The target is a helix-turn-helix DNA binding domain protein.

Target sequence: MATTDDKTATLKPEDCELGSTVWDTRRDVPGVVMGHVGGRVQLRAVAGGKEWDASSLRRLTGREELSLHLAARNDASRSGL

Starting nanobody binder, numbered sequentially: QVQLVESGGGLVQPGGSLRLSCAASGFTVSNAYMTWVRQAPGKGPEWIADITRKEAWNRDDSTKGRFTISRDNAKNTLYLQMTSLKPEDTALYYCTALDLGASPGSPFRFYRGPGTQVTVSS

Co-folded model of the target and the binder:
């Protein structure tokens, strides 16, 4: 079975697992799922910050996931944000 | 070489205004998720506002309506316009960036500037 590229696939809020990283397509940024309220997903930026409500969401592509993971690991090794 | 360099801080009286700048080199600000963060002595970091490729938000209740994030793509610079400054706004202000790149497949990179001090003294 061919794997579907999730970059274009819309995620419903109920399909966003807590702690996973998704893409907010309105703001055009990745965010970590922190909760679900009223049909919206609460996201937090990968590097930290306050949560925001998102409802226009997609999965990260495999390339995006790897790139973000590597960027976060490299940032943590520098002992900064 | 990537740099973020903040400027525009200083000593200001309560009620005053300042515009902070965060000049970026080595990446394009319009391809990045960028934030302003402040940190006062003895306190944790406080995310003030962010701007994405598509929109800007002030996310901090204590500065909402007084601080506005913006950017000038031609100057590759992020701004924080601060008005009605209070002693409680005294902090080191720095910018951060998650560079998302202009092209699919571009690697993401995190950057942080050294900050500019804002001191609001009665």
């Amino acid at each position: 079975m061919a794997t579907t590229d999730d970059k274009t696939a819309t995620l419903k809020p109920e399909d966003c697992e807590l702690g996973s990283t998704v893409w907010d397509t309105r703001r055009d940024v990745p965010g970590v799922v922190m909760g679900h309220v009223g049909g919206r997903v609460q996201l937090r930026a990968v590097a930290g910050g306050k949560e925001w409500d998102a409802s226009s969401l997609r999965r990260l592509t495999g390339r995006e996931e790897l790139s973000l993971h590597l960027a976060a690991r490299n940032d943590a090794s520098r002992s900064g944000l | 070489q990537v740099q973020l360099v903040e400027s525009g801080g200083g000593l200001v009286q309560p009620g005053g205004s300042l515009r902070l700048s965060c000049a970026a080199s080595g990446f394009t600000v319009s391809n990045a998720y960028m934030t302003w963060v402040r940190q006062a002595p003895g306190k944790g970091p406080e995310w003030i506002a962010d701007i994405t490729r598509k929109e800007a938000w002030n996310r901090d209740d204590s500065t909402k309506g007084r601080f506005t994030i913006s950017r000038d793509n031609a100057k590759n610079t992020l701004y924080l316009q601060m008005t009605s400054l209070k002693p409680e706004d005294t902090a080191l202000y720095y910018c951060t960036a998650l560079d998302l790149g202009a092209s699919p497949g571009s690697p993401f990179r995190f950057y942080r500037g050294p900050g500019t001090q804002v001191t609001v003294s009665s």

All structures and effects on binding described here come from computer prediction, not laboratory measurement.

## Variant 1: P104D and R109W

In the binder's CDR3 loop, P104 has no stable target contact and R109 only grazes target A71. Would the P104D, R109W variant bind less well than the parent sequence, meaning the best design so far?

Result: Yes, it is predicted to bind less well, so the starting design stays. D104 finds no steady partner, W109 meets target N74, and binder F110 loses target V46 and A72, among other shifts. That lost packing may matter, but neither edit can be singled out.

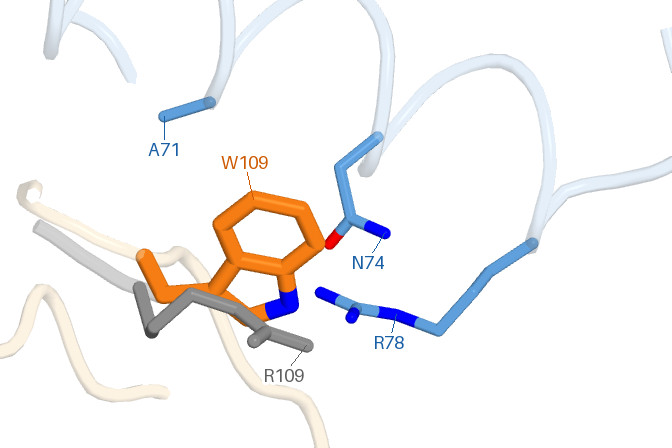
R109W near target A71, N74 and R78, with the old side chain gray, the new one orange and target residues blue. These views use one predicted model apiece and draw its polar contacts as dashes; the description keeps to bonds found in a majority of the models.

## Variant 2: T52V

T52 in CDR2 hydrogen-bonds to the backbone of target R27 and rests against R27 and V29. Would T52V make a stronger or a weaker candidate?

Result: Much weaker, as modelled, with no reliable placement on the target. Valine has threonine's shape without its hydroxyl, suggesting that the hydrogen bond matters.

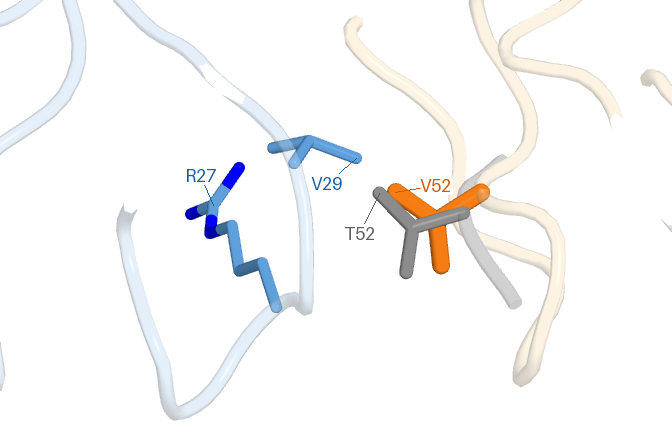
T52V beside target R27 and V29.

## Variant 3: L100F and R109A

In CDR3, L100 lies against target W23 and R109 grazes target A71. Would the binder bind better or worse after L100F and R109A?

Result: Better, by prediction, and both edits enter the parent sequence. F100 reaches target P30 as well as W23, while A109 still only brushes A71. The broader aromatic face may suit those two rings, though the edits were not tested separately.

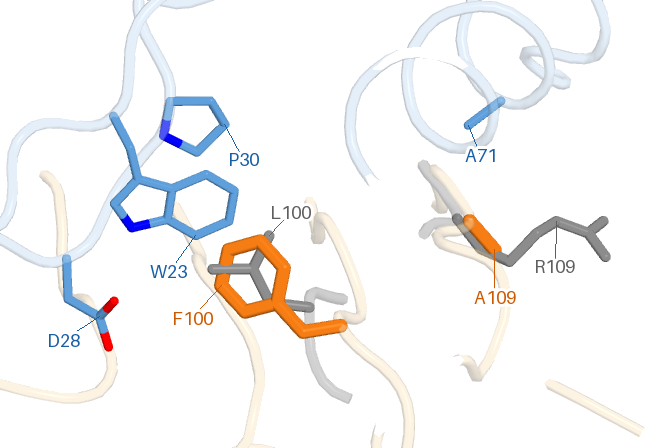
L100F and R109A with target W23, D28, P30 and A71.

## Variant 4: L98D and F100I

L98 in CDR3 contacts target P30 and L68, and binder F100 covers target W23 and P30. Would the L98D, F100I variant bind less well than the parent sequence?

Result: Yes, predicted binding is far poorer, and no dependable complex emerges. A charge in a nonpolar patch, the lost ring, or both could be responsible.

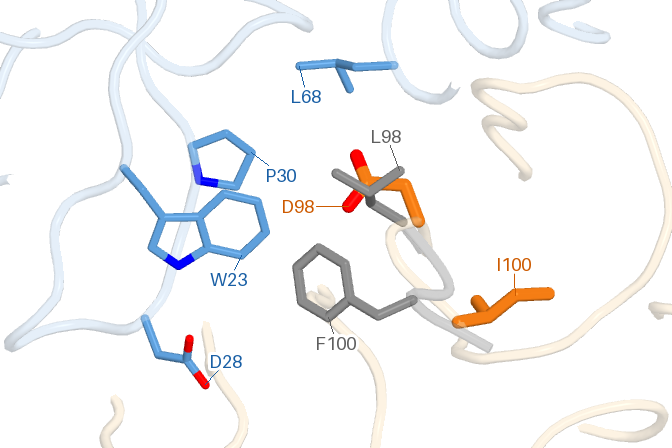
L98D and F100I overlaid on the parent pose, with target W23, D28, P30 and L68.

## Variant 5: T52E

Binder T52 sits against target V29 and bonds to the R27 backbone. Would T52E give a stronger or a weaker candidate?

Result: Far weaker, the prediction suggests, with no settled binding position. Glutamate might seem to complement an arginine, but it is longer than threonine and probably cannot replace the bond to the backbone.

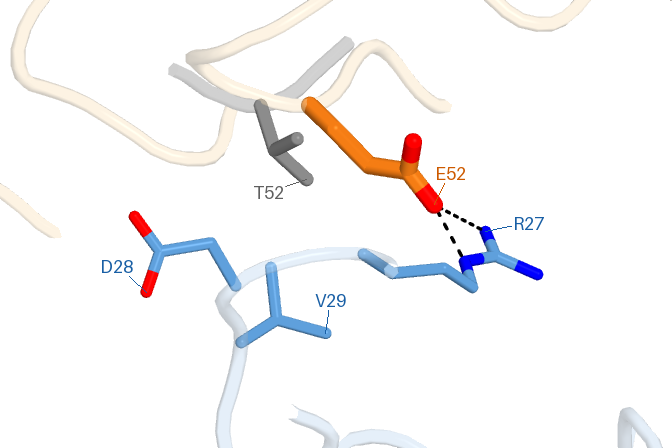
T52E near target R27, D28 and V29.

## Variant 6: Y33G and R53A

Y33 in CDR1 touches target V29 and A45, and R53 in CDR2 forms a salt bridge with target D28. Would binding be better or worse after Y33G and R53A?

Result: Much worse in the model, which cannot place the binder with certainty. A ring and a charge pair disappear together, so their shares are unknown.

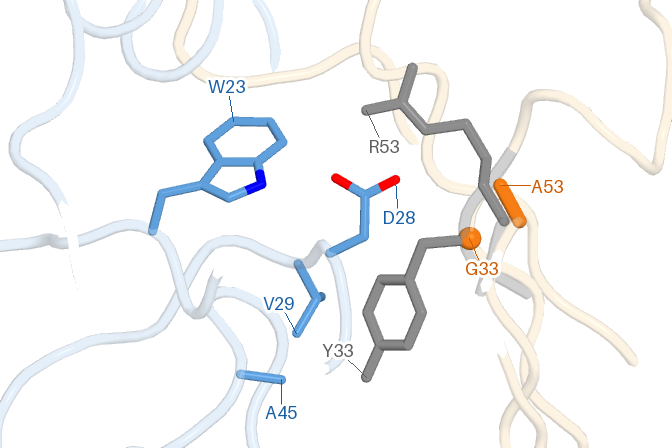
Y33G and R53A overlaid on the parent pose, with target W23, D28, V29 and A45.

## Variant 7: F108D

F108 in CDR3 nestles against target W23 and helix residues E64, S67 and L68, and its backbone hydrogen-bonds to S67. Would the F108D variant bind less well than the parent sequence?

Result: Yes, far less well by prediction, with no convincing docking. Aspartate likely leaves the nonpolar surface uncovered and may repel target E64.

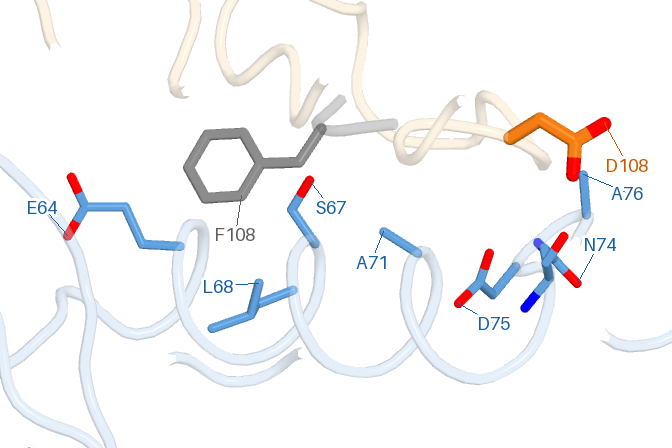
F108D overlaid on the parent pose, with target residues including E64, S67 and L68.

## Variant 8: Y33F and F110Y

Binder Y33 touches target V29 and A45, while F110 in CDR3 spans target V46, L68, A71, A72 and D75. Would Y33F with F110Y make a stronger or a weaker candidate?

Result: Neither; it is modelled as about equivalent, and the parent sequence stays. F33 keeps both contacts, so the hydroxyl there looks dispensable. Y110 retains target A71, A72 and D75 but loses V46 and L68.

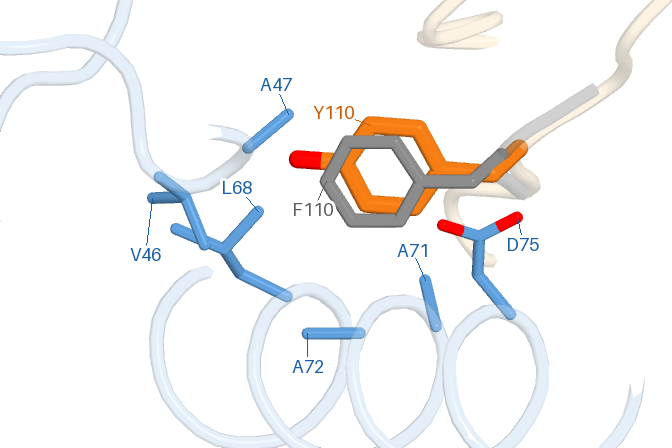
F110Y with target V46, A47, L68, A71, A72 and D75.

## Variant 9: T52Y and G105M

Binder T52 bonds to target R27, and the backbone of G105 in CDR3 hydrogen-bonds to target R63. Would the binder do better or worse after T52Y and G105M?

Result: Far worse, as computed, and its position is uncertain. Tyrosine may be too bulky to put its hydroxyl where threonine does, though G105M could contribute.

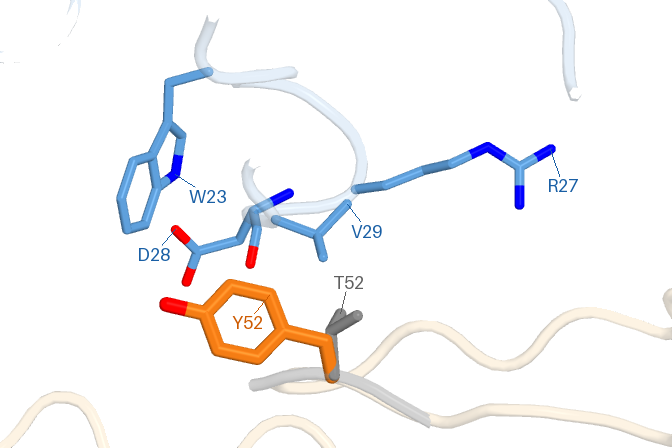
T52Y overlaid on the parent pose, with target W23, R27, D28 and V29.

## Variant 10: T52H and F110L

Binder T52 contacts target R27 and V29, and binder F110 bridges target V46 and the helix around A71. Would the T52H, F110L variant bind less well than the parent sequence?

Result: Yes, a large loss is predicted, with no trustworthy arrangement. Histidine may fit threonine's site poorly and leucine may cover less helix, but these effects cannot be separated.

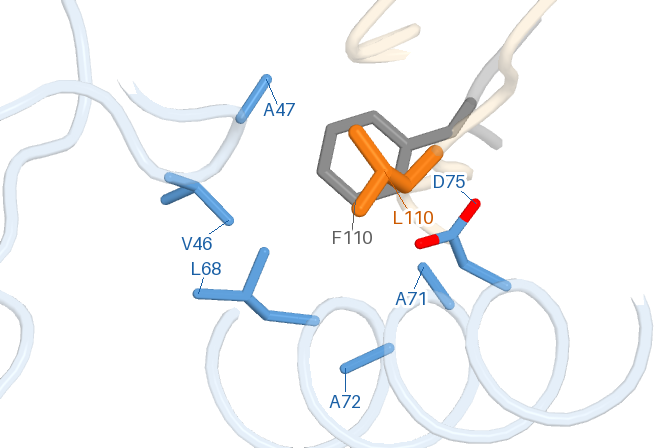
F110L with target V46, A47, L68, A71, A72 and D75.

## Variant 11: T52P

Binder T52 holds the backbone of target R27, next to V29. Would T52P yield a stronger or a weaker candidate?

Result: Much weaker by prediction, with no clear binding mode. Proline offers no hydrogen-bond donor and may also distort CDR2.

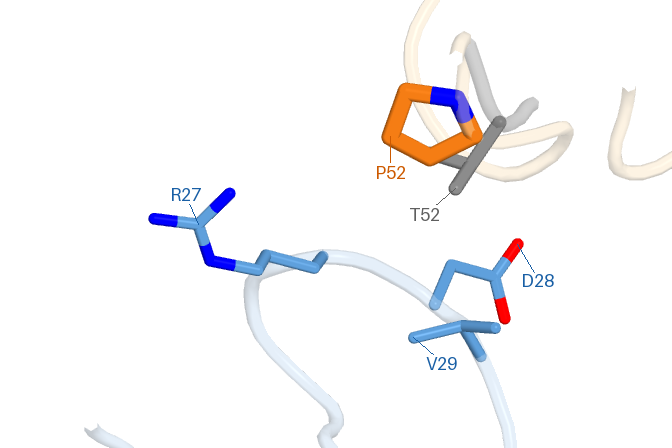
T52P overlaid on the parent pose, with target R27, D28 and V29.

## Variant 12: F100I

Binder F100 lies across target W23 and P30. Would binding be better or worse after F100I alone?

Result: Worse, according to the model. I100 keeps target W23 but misses P30, as the original leucine did, supporting the idea that an aromatic ring fills this site better.

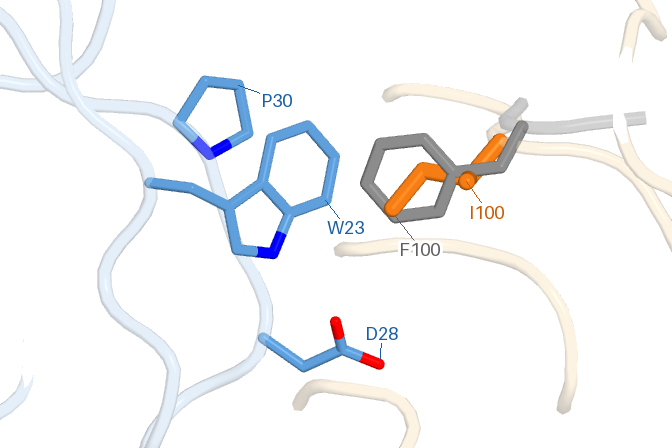
F100I beside target W23, D28 and P30.

## Variant 13: R53Y and G105Q

Binder R53 pairs with target D28, and the binder's G105 backbone bonds to target R63. Would the R53Y, G105Q variant bind less well than the parent sequence?

Result: Yes, it is expected to bind far less well. Both new residues merely brush those partners, although binder S106 and P107 gain contact with target S67. The missing salt bridge is a plausible but unproven cause.

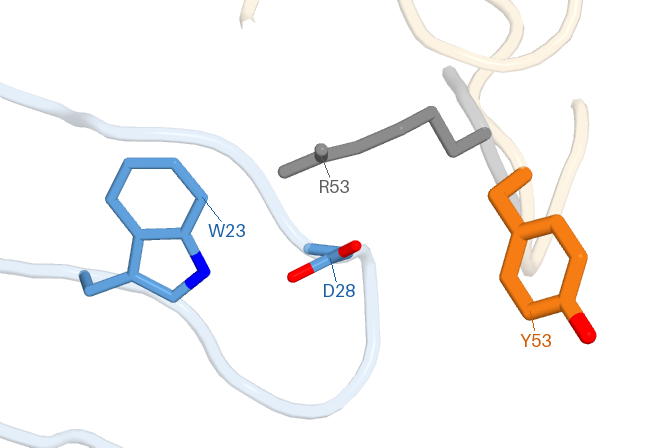
R53Y beside target W23 and D28.

## Variant 14: L98K

Binder L98 rests on target P30 and L68. Would L98K make a stronger or a weaker candidate?

Result: Far weaker, as predicted, with no reliable fit. Together with the variant containing L98D, this suggests that the nonpolar patch tolerates neither charge.

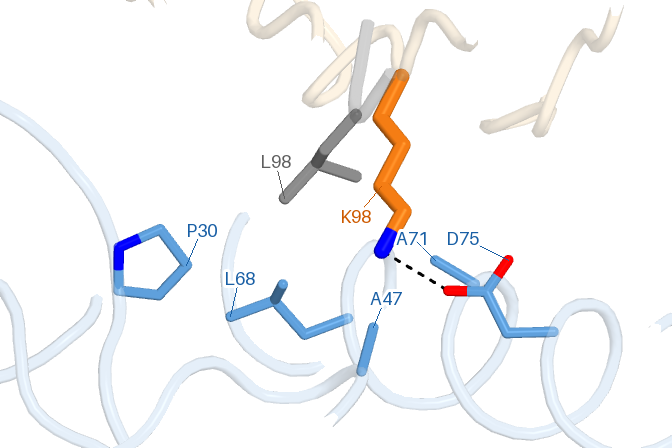
L98K with target P30, A47, L68, A71 and D75.

## Variant 15: G105E

Binder G105 reaches target R63 through a backbone hydrogen bond. Would the binder bind better or worse after G105E?

Result: Better, the model predicts, and G105E joins the parent sequence. E105 only skims target R63, but binder S106 now hydrogen-bonds to target S67 and binder P107 leans on it. The loop may sit more favorably, although the same contacts did not rescue the R53Y, G105Q variant.

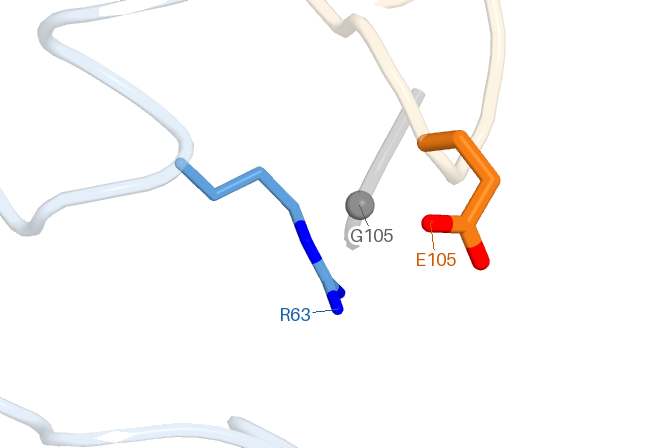
G105E near target R63, with the earlier binder overlaid on the new pose.

## Variant 16: F108I

Binder F108 touches target W23, E64, S67 and L68. Would the F108I variant bind less well than the parent sequence?

Result: Yes, computed binding is much poorer. I108 keeps the same partners, yet binder S106 and P107 lose target S67, and binder F110 loses target V46. The shorter, branched side chain may unsettle the surrounding loop.

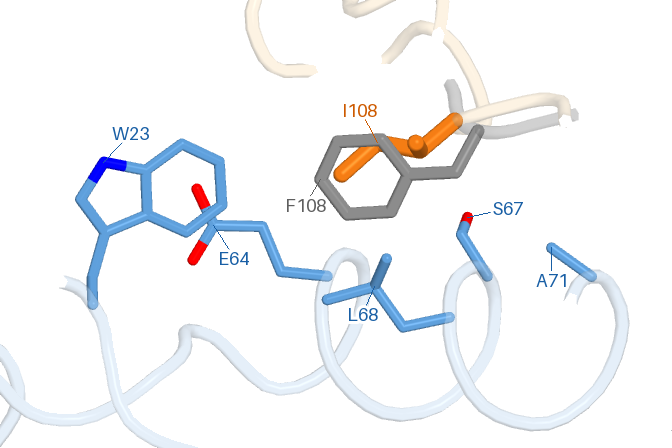
F108I with target W23, E64, S67, L68 and A71.

## Variant 17: F108M

The ring of binder F108 links target W23 with the helix at E64, S67 and L68. Would F108M give a stronger or a weaker candidate?

Result: Weaker, in the prediction. M108 keeps its backbone bond to target S67 but no longer packs there, and binder S106 and P107 lose S67 too. Flexible methionine seems only a partial substitute for the ring.

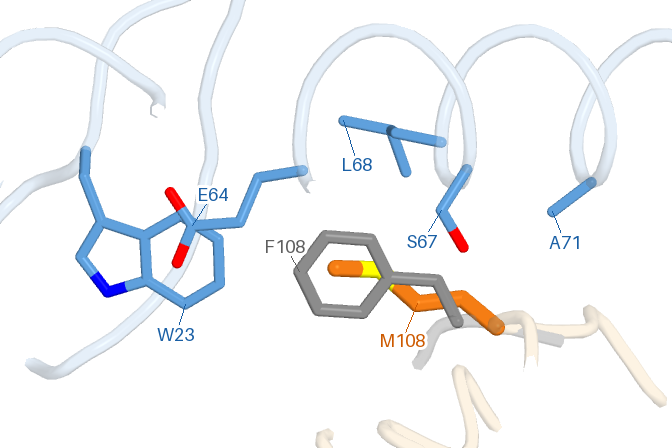
F108M with target W23, E64, S67, L68 and A71.

## What the predictions favor

The best design carries L100F, G105E and R109A, and is predicted to bind far better than the start.

Final sequence: QVQLVESGGGLVQPGGSLRLSCAASGFTVSNAYMTWVRQAPGKGPEWIADITRKEAWNRDDSTKGRFTISRDNAKNTLYLQMTSLKPEDTALYYCTALDFGASPESPFAFYRGPGTQVTVSS

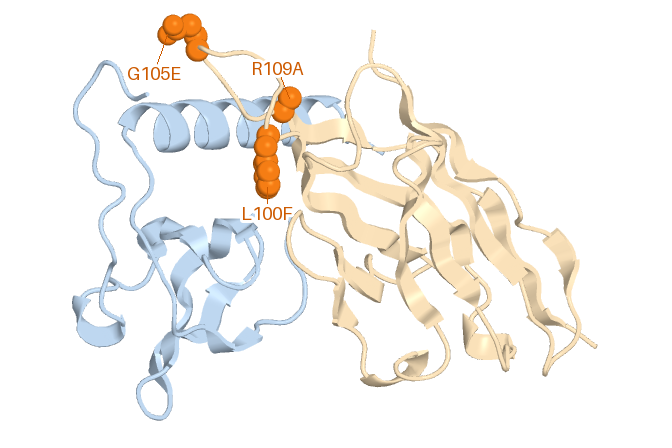
The final complex, with the target pale blue, the binder pale orange and side chains that differ from the start as orange spheres.

In CDR3, the predictions favor nonpolar cover for target W23, P30 and the helix around L68: leucine at binder position 98, phenylalanine at 100 and 108, and probably an aromatic ring at 110. Glutamate is favored over glycine at 105, and alanine suffices at 109.

Around target R27 and D28 they favor precise polar pairing, with binder T52 supplying a small hydrogen-bond donor and R53 a probably useful salt bridge. Binder position 33 appears to accept tyrosine or phenylalanine. The edits to avoid are replacing T52, placing a charge at 98 or 108, and trading the rings at 100 or 108 for nonaromatic side chains.